# Reading a nanobody's interface with SUMO1, substitution by substitution

Our target is small ubiquitin-related modifier 1, or SUMO1: MSDQEAKPSTEDLGDKKEGEYIKLKVIGQDSSEIHFKVKMTTHLKKLKESYCQRQGVPMNSLRFLFEGQRIADNHTPKELGMEEEDVIEVYQEQTGGHSTV

And here is our starting binder, a nanobody: QLQLQESGPGLVKPSETLSLTCTVSGGSVINYTYYLGWIRQPPGKGLEWIGDILHPEWWVYNPSLENRVTISVDTSKNQFSLKLSSVTAADTAVYYCARINWIGRGGYEIGVRGQGTLVTVSS

The two are predicted to dock like this:
Amino acid sequence: MSDQEAKPSTEDLGDKKEGEYIKLKVIGQDSSEIHFKVKMTTHLKKLKESYCQRQGVPMNSLRFLFEGQRIADNHTPKELGMEEEDVIEVYQEQTGGHSTV
Amino acid sequence: QLQLQESGPGLVKPSETLSLTCTVSGGSVINYTYYLGWIRQPPGKGLEWIGDILHPEWWVYNPSLENRVTISVDTSKNQFSLKLSSVTAADTAVYYCARINWIGRGGYEIGVRGQGTLVTVSS
């Protein structure tokens, strides 16, 4: 029950601002870059999933850092205070060292 | 049943902006299941990915094209568009809008695509 009639089937939305998107640069260890344009309220899990899918690696094989801090799946650019042209650095998780024997 | 159709001018002067529109039918430009994007093929060369979008809240670009690429969505017309600024003769190519399936290691497959439109950059 959407008291504010927020959602007819079309996107006239509670917030009509196109200026809510920012460009984020996702930079790997080989200096490769993928540039994402994302909405300030989008959970960054989607960005991490898209990056991993394009690279062909599992989600848990990489860690994504903003200003040295790990980005959680439920973080948004707004919550992290991200701005236009901000950089997300990508690192390998430690994947060796499992001792099964 | 997804159908894509490019439209836009076929001749662009150097330093100007190349502008193309893709009209989507048989599907929605807003979706969460497939990437819609732009690819080009310069004369005598292979396909080059320009950029794509899965969801209107985010999209991506080929970094080699840097700040020259803008991809936008018009949900009321079920269209998405490409603008490539500051063009040179190197931007002469056949441009396609397409469904893009990413298959890992930076590889992709082209699904449904438009017929393609030649854009020539010439003074």
């Amino acid at each position: 029950m959407s008291d504010q009639e927020a959602k007819p089937s079309t996107e006239d939305l509670g917030d009509k601002k196109e200026g809510e998107y920012i460009k984020l640069k996702v930079i790997g260890q080989d200096s490769s870059e993928i540039h994402f344009k994302v909405k300030m309220t989008t959970h960054l899990k989607k960005l991490k999933e898209s990056y991993c899918q394009r690279q062909g690696v599992p989600m848990n094989s990489l860690r994504f850092l903003f200003e040295g801090q790990r980005i959680a799946d439920n973080h948004t650019p707004k919550e992290l205070g991200m701005e236009e042209e901000d950089v997300i650095e990508v690192y390998q998780e430690q994947t060796g060292g499992h001792s099964t024997v | 049943q997804l159908q894509l159709q490019e439209s836009g001018p076929g001749l662009v002067k150097p330093s100007e902006t190349l502008s193309l529109t893709c009209t989507v039918s048989g599907g929605s430009v807003i979706n969460y299941t497939y990437y819609l994007g732009w690819i080009r093929q310069p004369p005598g060369k292979g396909l080059e990915w320009i950029g794509d979008i899965l969801h209107p809240e985010w999209w991506v670009y080929n970094p080699s094209l840097e700040n020259r690429v803008t991809i936008s969505v018009d949900t009321s017309k079920n269209q998405f568009s490409l603008k490539l600024s500051s063009v040179t003769a190197a931007d002469t190519a056949v441009y396609y809008c397409a469904r893009i399936n990413w298959i890992g290691r930076g590889g992709y497959e082209i699904g449904v695509r438009g017929q393609g439109t030649l854009v020539t950059v010439s003074s």

Let's get our bearings on the site. The target's strands contribute Y21, K23 and the run from I34 to K39. Its helix contributes K46, L47, S50, Q53, R54 and Q55, and its loops add T42 and G56. Numbering is sequential along each chain, with no antibody scheme applied.

All the structures here come from a model, and the binding effects are predicted from them, not measured. We make each mutant from the best design so far and compare it with that design. At the outset, the model cannot place our nanobody on the target with any confidence.

## P56→G + R105→I

The thing to know about P56→G + R105→I is that it leaves the predicted interaction about where it was. We have loosened the backbone in the binder's CDR2 and removed a positive charge from its CDR3. With no reliable pose before or after, we have no contacts to interpret, and we keep the starting design.

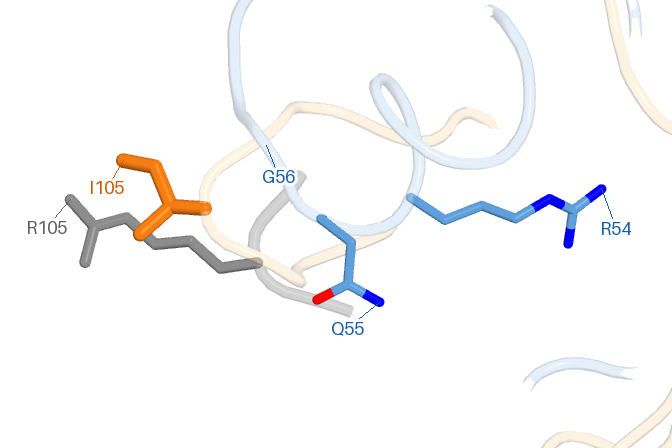
Binder R105→I is shown near target R54, Q55 and G56, with the old side chain in gray, the new one in orange and the target's residues in blue. Here and below, any dashes link polar atoms that lie close in one sampled model; some don't hold up in repeat predictions, and the text doesn't count them.

## V60→T

Our note on V60→T reads: a worse binder, by prediction. Threonine has nearly the shape of valine, but it puts a hydroxyl where this CDR2 residue had a methyl group. That may mean the position prefers a nonpolar side chain, though neither version docks convincingly enough to show why.

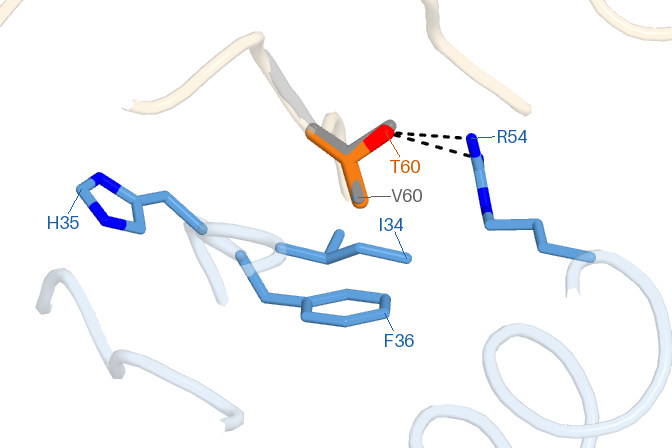
Binder V60→T is shown with target I34, H35, F36 and R54.

## W102→Q

If the binder undergoes W102→Q, we expect its complex to form less readily. A broad aromatic ring in CDR3 gives way to a smaller, flexible amide. Lost packing surface is a reasonable guess, but both poses are uncertain, so it remains a guess. We stay with the start.

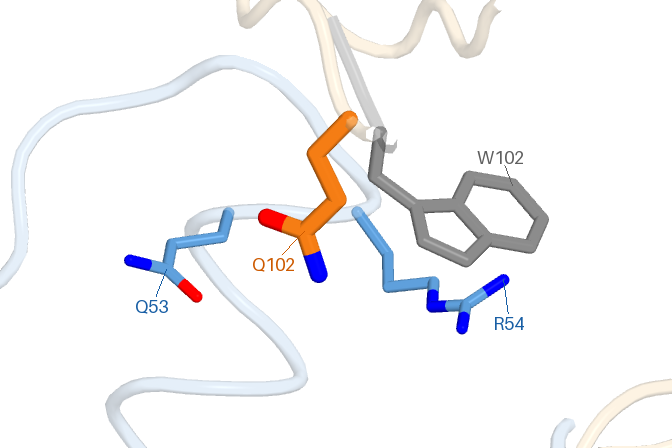
Binder W102→Q is shown with target Q53 and R54.

## W59→I

We log W59→I as likely tighter, in the model, than the best design so far. Now we have a pose we can read. The backbone of binder I59, in CDR2, hydrogen-bonds to the backbone of target K37, much as neighboring strands pair in a sheet.

Notice that the side chain does not make that bond. Isoleucine branches at its beta carbon and favors an extended backbone, so it may help the pairing, or it may simply fit where tryptophan is too bulky. We carry I59 forward.

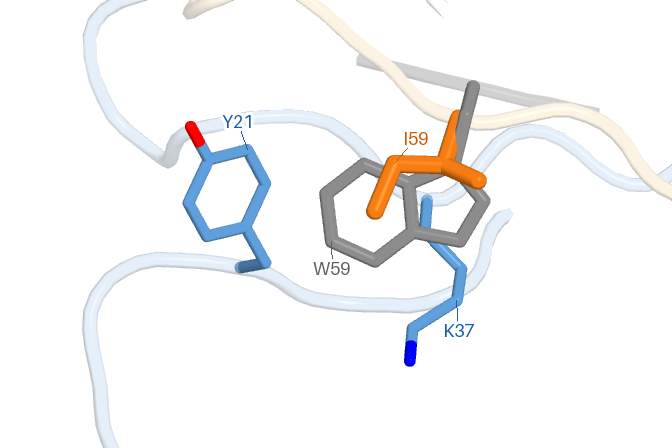
Binder W59→I is shown with target Y21 and K37.

## Y35→N

Let's look at Y35→N. The predicted call is sharply reduced binding. Binder Y35, in CDR1, hydrogen-bonds to Q53 on the target's helix, and with asparagine the model no longer settles on a pose. Asparagine can form hydrogen bonds too, but it is much shorter and presumably cannot span the gap.

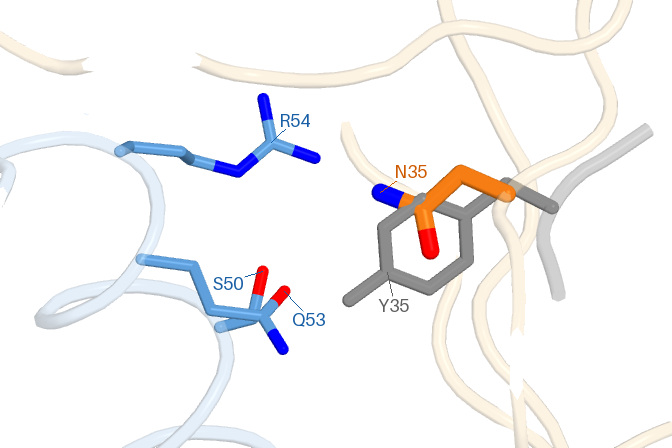
Binder Y35→N is shown with target S50, Q53 and R54.

## Y35→F

The thing to know about Y35→F is that it greatly weakens the predicted interaction. This is a clean comparison, because we keep the ring and remove only the hydroxyl. The side chain can no longer bond to target Q53, and the pose becomes uncertain. Taking this together with asparagine, we infer that the position needs both a polar tip and the reach to deliver it.

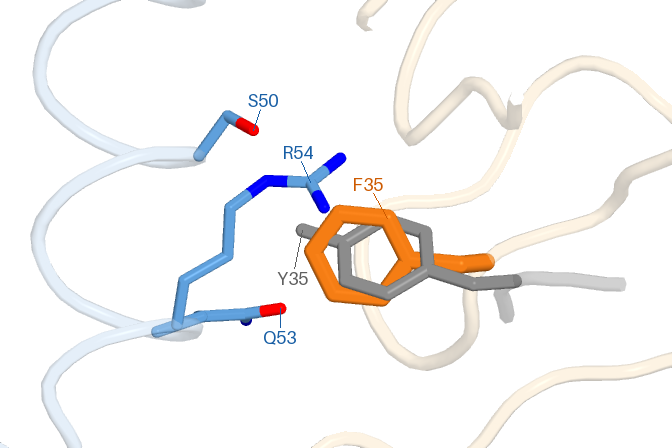
Binder Y35→F is shown with target S50, Q53 and R54.

## V60→T, with I59 in place

Beside V60→T, this time, we write: a far worse binder, by prediction. Now we can see what the valine does. It rests against target F36 and R54, between strand and helix, whereas the threonine mutant has no dependable placement. Burying a hydroxyl means stripping away its water, and there may be no partner here to repay that cost. This would fit both of our encounters with the substitution.

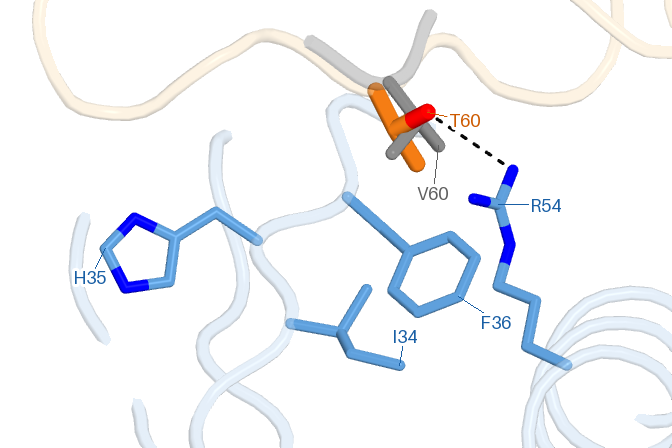
Binder V60→T is shown with target I34, H35, F36 and R54.

## Y35→D + R105→V

If the binder undergoes Y35→D + R105→V, its complex is predicted to form far less readily. Beforehand, binder Y35 bonds to target Q53, while binder R105 only grazes target R54, Q55 and G56. Afterward, the model cannot position the nanobody reliably. Our other mutants make the lost tyrosine the natural suspect, but we cannot divide the blame within a pair.

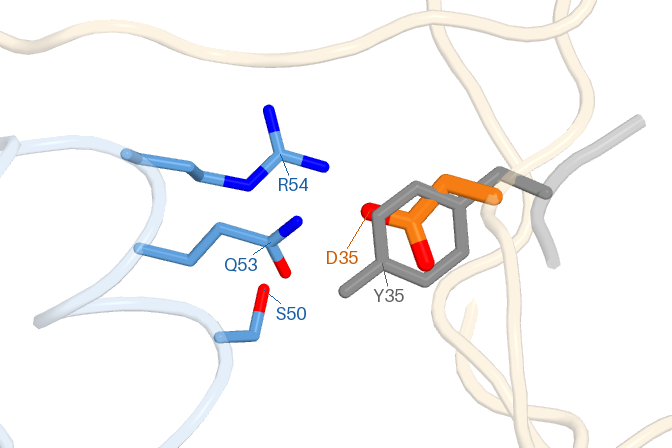
Binder Y35→D is shown with target S50, Q53 and R54.

## I59→V

We enter I59→V as likely much looser, in the model, than the best design so far. Valine is just one carbon smaller, is also beta-branched, and could in principle make the same backbone bond to target K37. Yet confidence in the pose collapses. The contacts don't explain so large an effect, and a taste for extended backbone is evidently not enough.

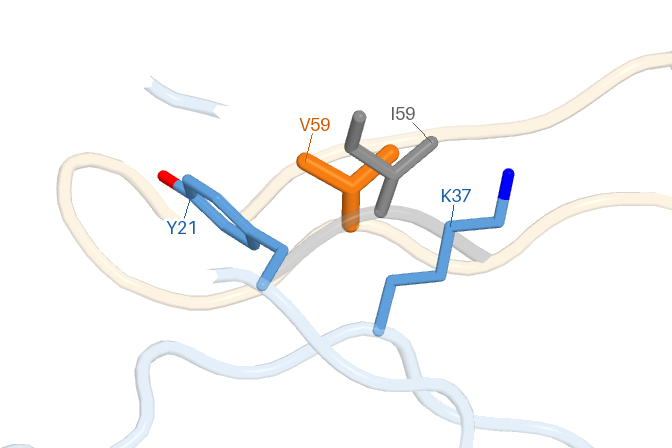
Binder I59→V is shown with target Y21 and K37.

## I59→S

Now take I59→S, where the predicted call is reduced binding. We remove most of the side chain, and the pose that pairs this residue with target K37 is no longer secure. Perhaps isoleucine's particular shape supports that pairing. But serine costs less than valine does, so we should resist any simple rule about size or greasiness.

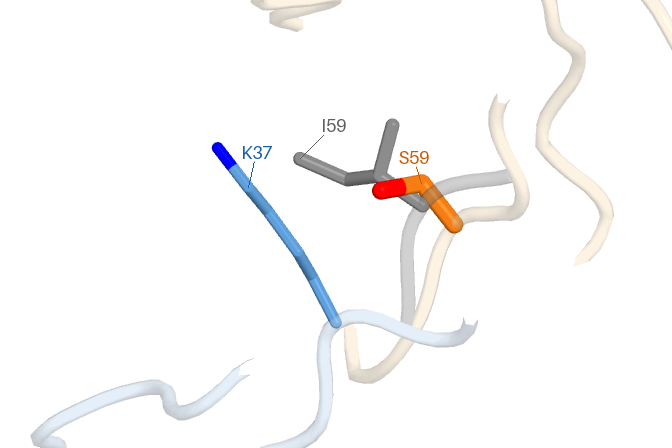
Binder I59→S is shown with target K37.

## Y35→H + W58→D

What you should know about Y35→H + W58→D is that it severely weakens the modelled interaction. Binder W58, in CDR2, lies against target F36, V38, K46 and S50, and aspartate would bring a charge into that partly hydrophobic patch. Histidine, meanwhile, may fall short of tyrosine's bond to target Q53. Either could account for the result, and the mutant gives us no trustworthy structure to inspect.

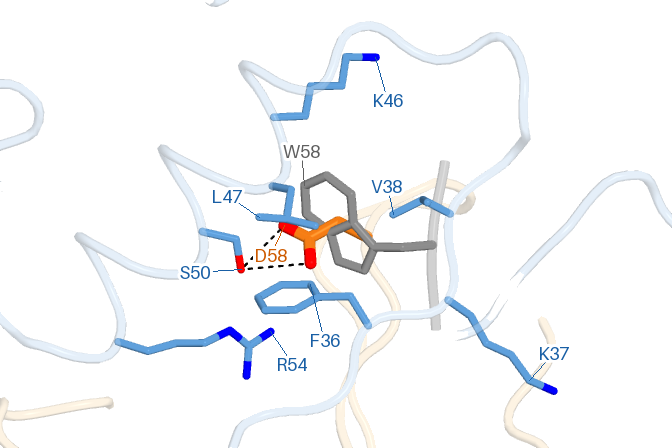
Binder W58→D is shown with target residues including F36, V38, K46 and S50.

## G104→Q

Our note on G104→Q says: probably a neutral change in predicted binding. Binder G104, in CDR3, makes a backbone-to-backbone hydrogen bond with target Q53. The glutamine only brushes target G56, while elsewhere binder W58 picks up packing against target L47. The loss and the gain may roughly cancel, and we keep the glycine.

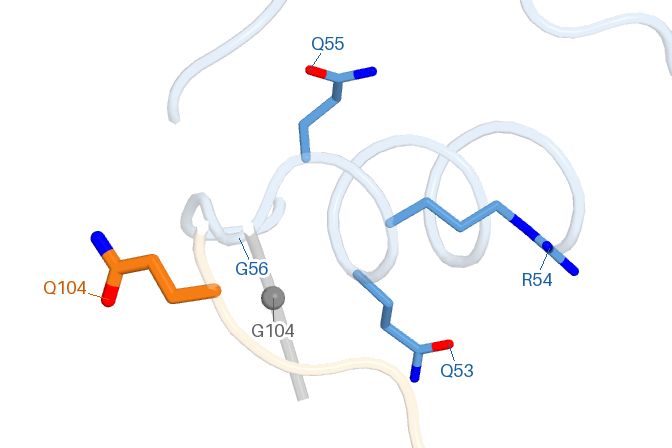
Binder G104→Q is shown with target Q53, R54, Q55 and G56.

## P56→E + E57→D

Give the binder P56→E + E57→D, and we expect the complex to form less readily. In CDR2, the backbone of P56 hydrogen-bonds to target Y21, and binder E57 leans on target K46. The mutant's placement is unresolved. Shortening residue 57 may spoil its reach, or glutamate may suit position 56 poorly. Either way, extra negative charge near a target lysine is no guarantee of improvement.

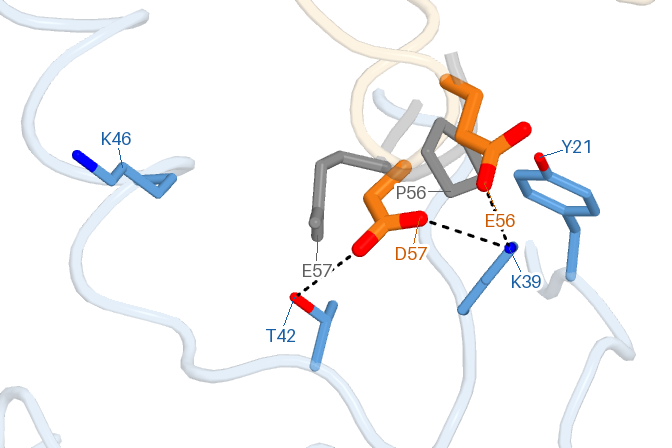
Binder P56→E + E57→D is shown with target Y21, K39, T42 and K46.

## V60→I

We log V60→I as likely looser, by computation, than the best design so far. Isoleucine still sits against target F36 and R54. Binder W58 even gains packing with target L47, and binder R105 gains a backbone bond to target R54, so the contacts alone don't explain the decline. My reading is that the space is snug, with threonine too polar and isoleucine too large.

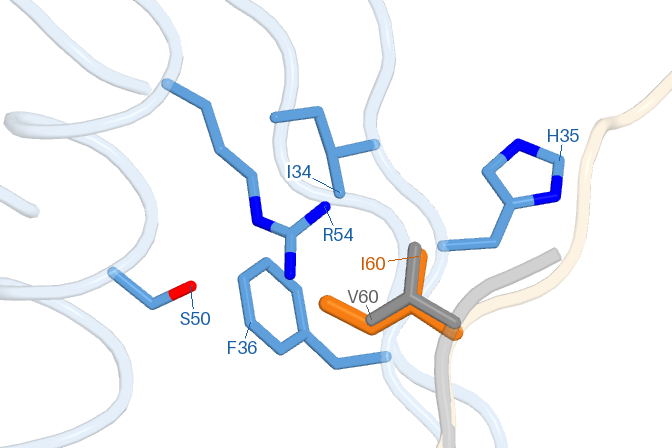
Binder V60→I is shown with target I34, H35, F36, S50 and R54.

## Y61→W

Turning to Y61→W, the prediction is a large drop in binding. Binder Y61, in CDR2, lies against target K37, whose long hydrocarbon stem makes a good partner for a ring. With tryptophan, no convincing pose emerges. The larger ring may not fit, or the tyrosine hydroxyl may matter in a way we cannot see.

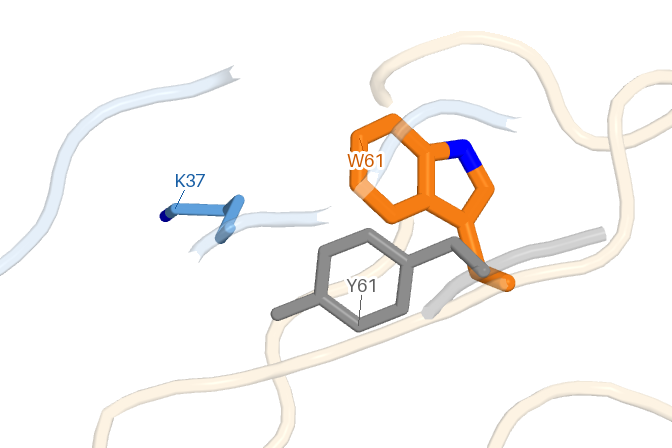
Binder Y61→W is laid onto the earlier design's pose, beside target K37.

## W58→L

The thing to know about W58→L is that it greatly strengthens the predicted interaction. Tryptophan spreads across target F36, V38, K46 and S50, while leucine settles against target K46 and L47. Over in CDR3, binder R105 gains a backbone-to-backbone hydrogen bond with target R54.

Why might a smaller residue help? Leucine stays hydrophobic, unlike the aspartate we saw earlier, and may nestle between strand and helix more easily than a rigid double ring. The L47 contact and the R54 bond also appear with V60→I, so overall fit probably matters more than their mere presence. The best design so far now carries L58 and I59.

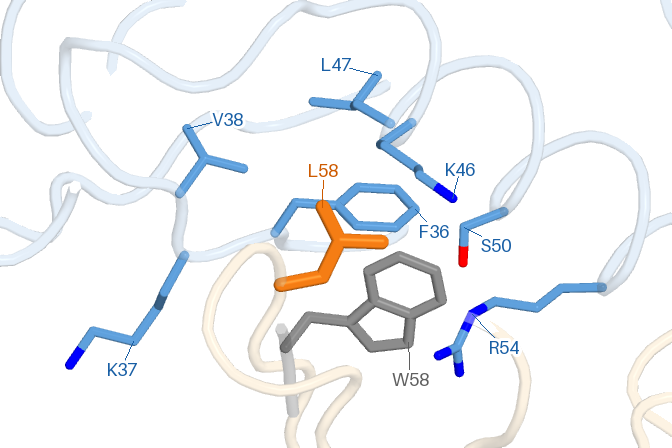
Binder W58→L is shown with target residues including F36, V38, K46, L47 and S50.

## I59→P + I103→Y

We mark I59→P + I103→Y as a far worse binder in the predictions. By now binder I59 rests on target Y21 as well as pairing with target K37, and binder I103, in CDR3, makes only glancing contact with target Q53. The mutant cannot be docked with confidence. Proline lacks a backbone amide hydrogen and tends to disrupt strand pairing, which is a plausible cause, although the bulky new tyrosine may contribute.

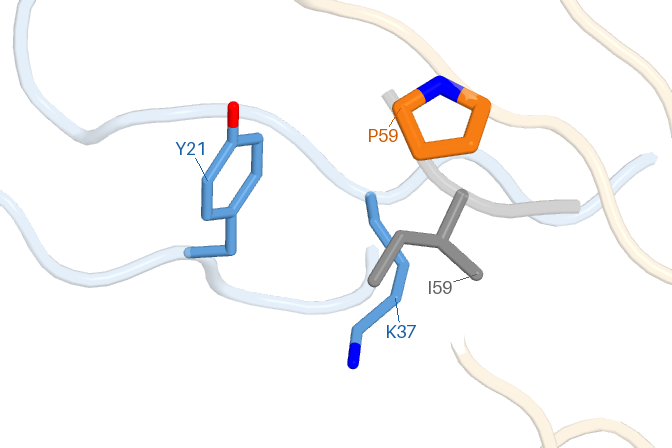
Binder I59→P is shown with target Y21 and K37.

## H55→D + P56→G

If the binder undergoes H55→D + P56→G, its complex is predicted to form more readily. Binder H55, in CDR2, hardly reaches target Y21, whereas D55 forms a salt bridge with target K46. Binder G56 keeps the backbone hydrogen bond to target Y21 that proline made.

The neighbors adjust too. Binder E57 goes from packing against target K46 to forming a salt bridge with it, and binder L58 leaves that lysine and gains target F36 and V38. So acids now face the positive charge, and leucine faces hydrophobic residues. Perhaps aspartate supplies the attraction while glycine lets the loop adapt, but we have seen neither alone. We carry both forward.

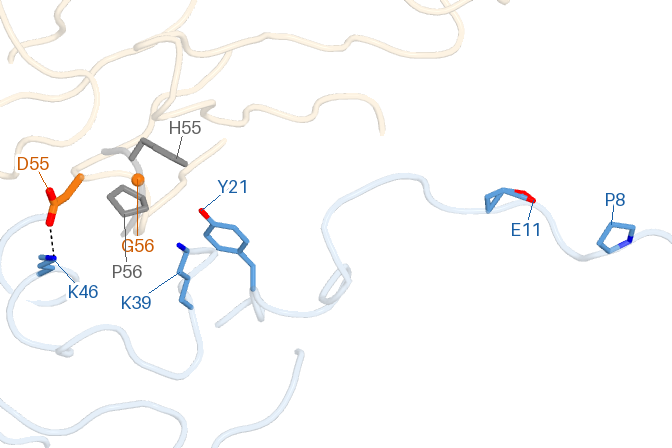
Binder H55→D + P56→G is shown with target residues including Y21, K39 and K46.

## I59→Q + R105→K

We put I59→Q + R105→K down as likely looser, in the model, than the best design so far. Binder Q59 keeps the packing against target Y21 and the backbone bond to target K37. Binder K105, like the arginine, bonds through its backbone to target R54 and Q55. These unchanged contacts offer no explanation. Glutamine may be a poorer partner for an aromatic ring, but we cannot separate its effect from lysine's, and we keep neither.

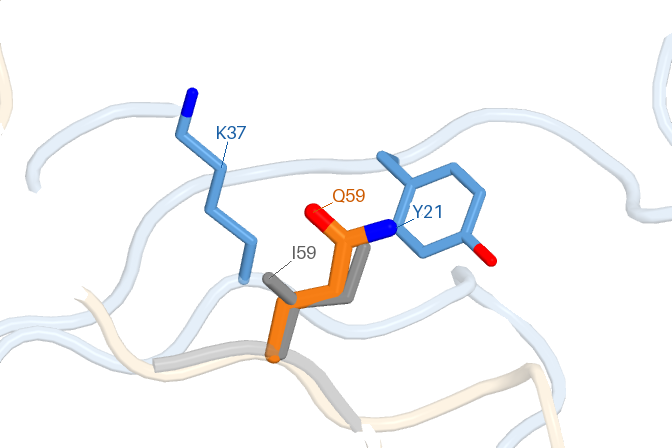
Binder I59→Q is shown with target Y21 and K37.

## H55→D + P56→G + W58→L + W59→I

Our best design overall combines these substitutions, all in CDR2. It is predicted to bind far better than the start, and its interface is modelled with confidence.

Here is its sequence: QLQLQESGPGLVKPSETLSLTCTVSGGSVINYTYYLGWIRQPPGKGLEWIGDILDGELIVYNPSLENRVTISVDTSKNQFSLKLSSVTAADTAVYYCARINWIGRGGYEIGVRGQGTLVTVSS

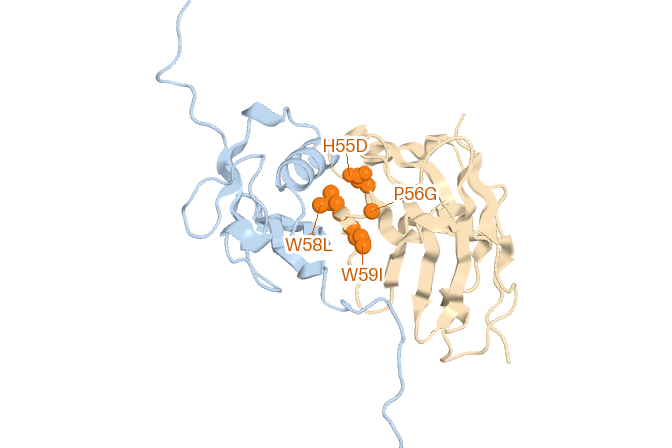
The whole final complex is shown with the target in pale blue, the binder in pale orange and the side chains that differ from the start as orange spheres.

So what does SUMO1 want from a binder? The predictions favor a CDR2 that runs along the target's strand, with the backbones of binder E57 and I59 bonding to target K39 and K37, respectively. They favor hydrophobic side chains of closely matched size along that stretch. Binder L58 meets target F36, V38 and L47, binder I59 meets target Y21, and binder V60 meets target I34, F36 and R54. Binder Y61 follows, against target K37.

Around this core, the favored design sets acids against the target's positive charges: binder D55 and E57 at target K46, binder D52 at target R54, and framework E66 at target K23. We have not varied D52 or E66, so their importance rests on the modelled structure alone. Along the helix, the predictions favor binder Y35 bonding to target S50 and Q53, and binder W102 lying against target R54. The backbone of binder G104 through G106 pairs with that of target Q53 through Q55, and position 104 tolerates glutamine.

The predictions also tell us what to avoid in the binder. Don't take the hydroxyl or the reach from position 35, and be wary of tryptophan at 58, 59 or 61, even though it is preferred to glutamine at 102. Avoid shrinking I59, and avoid making V60 either polar or larger. On this surface, as modelled, a single carbon can matter a great deal.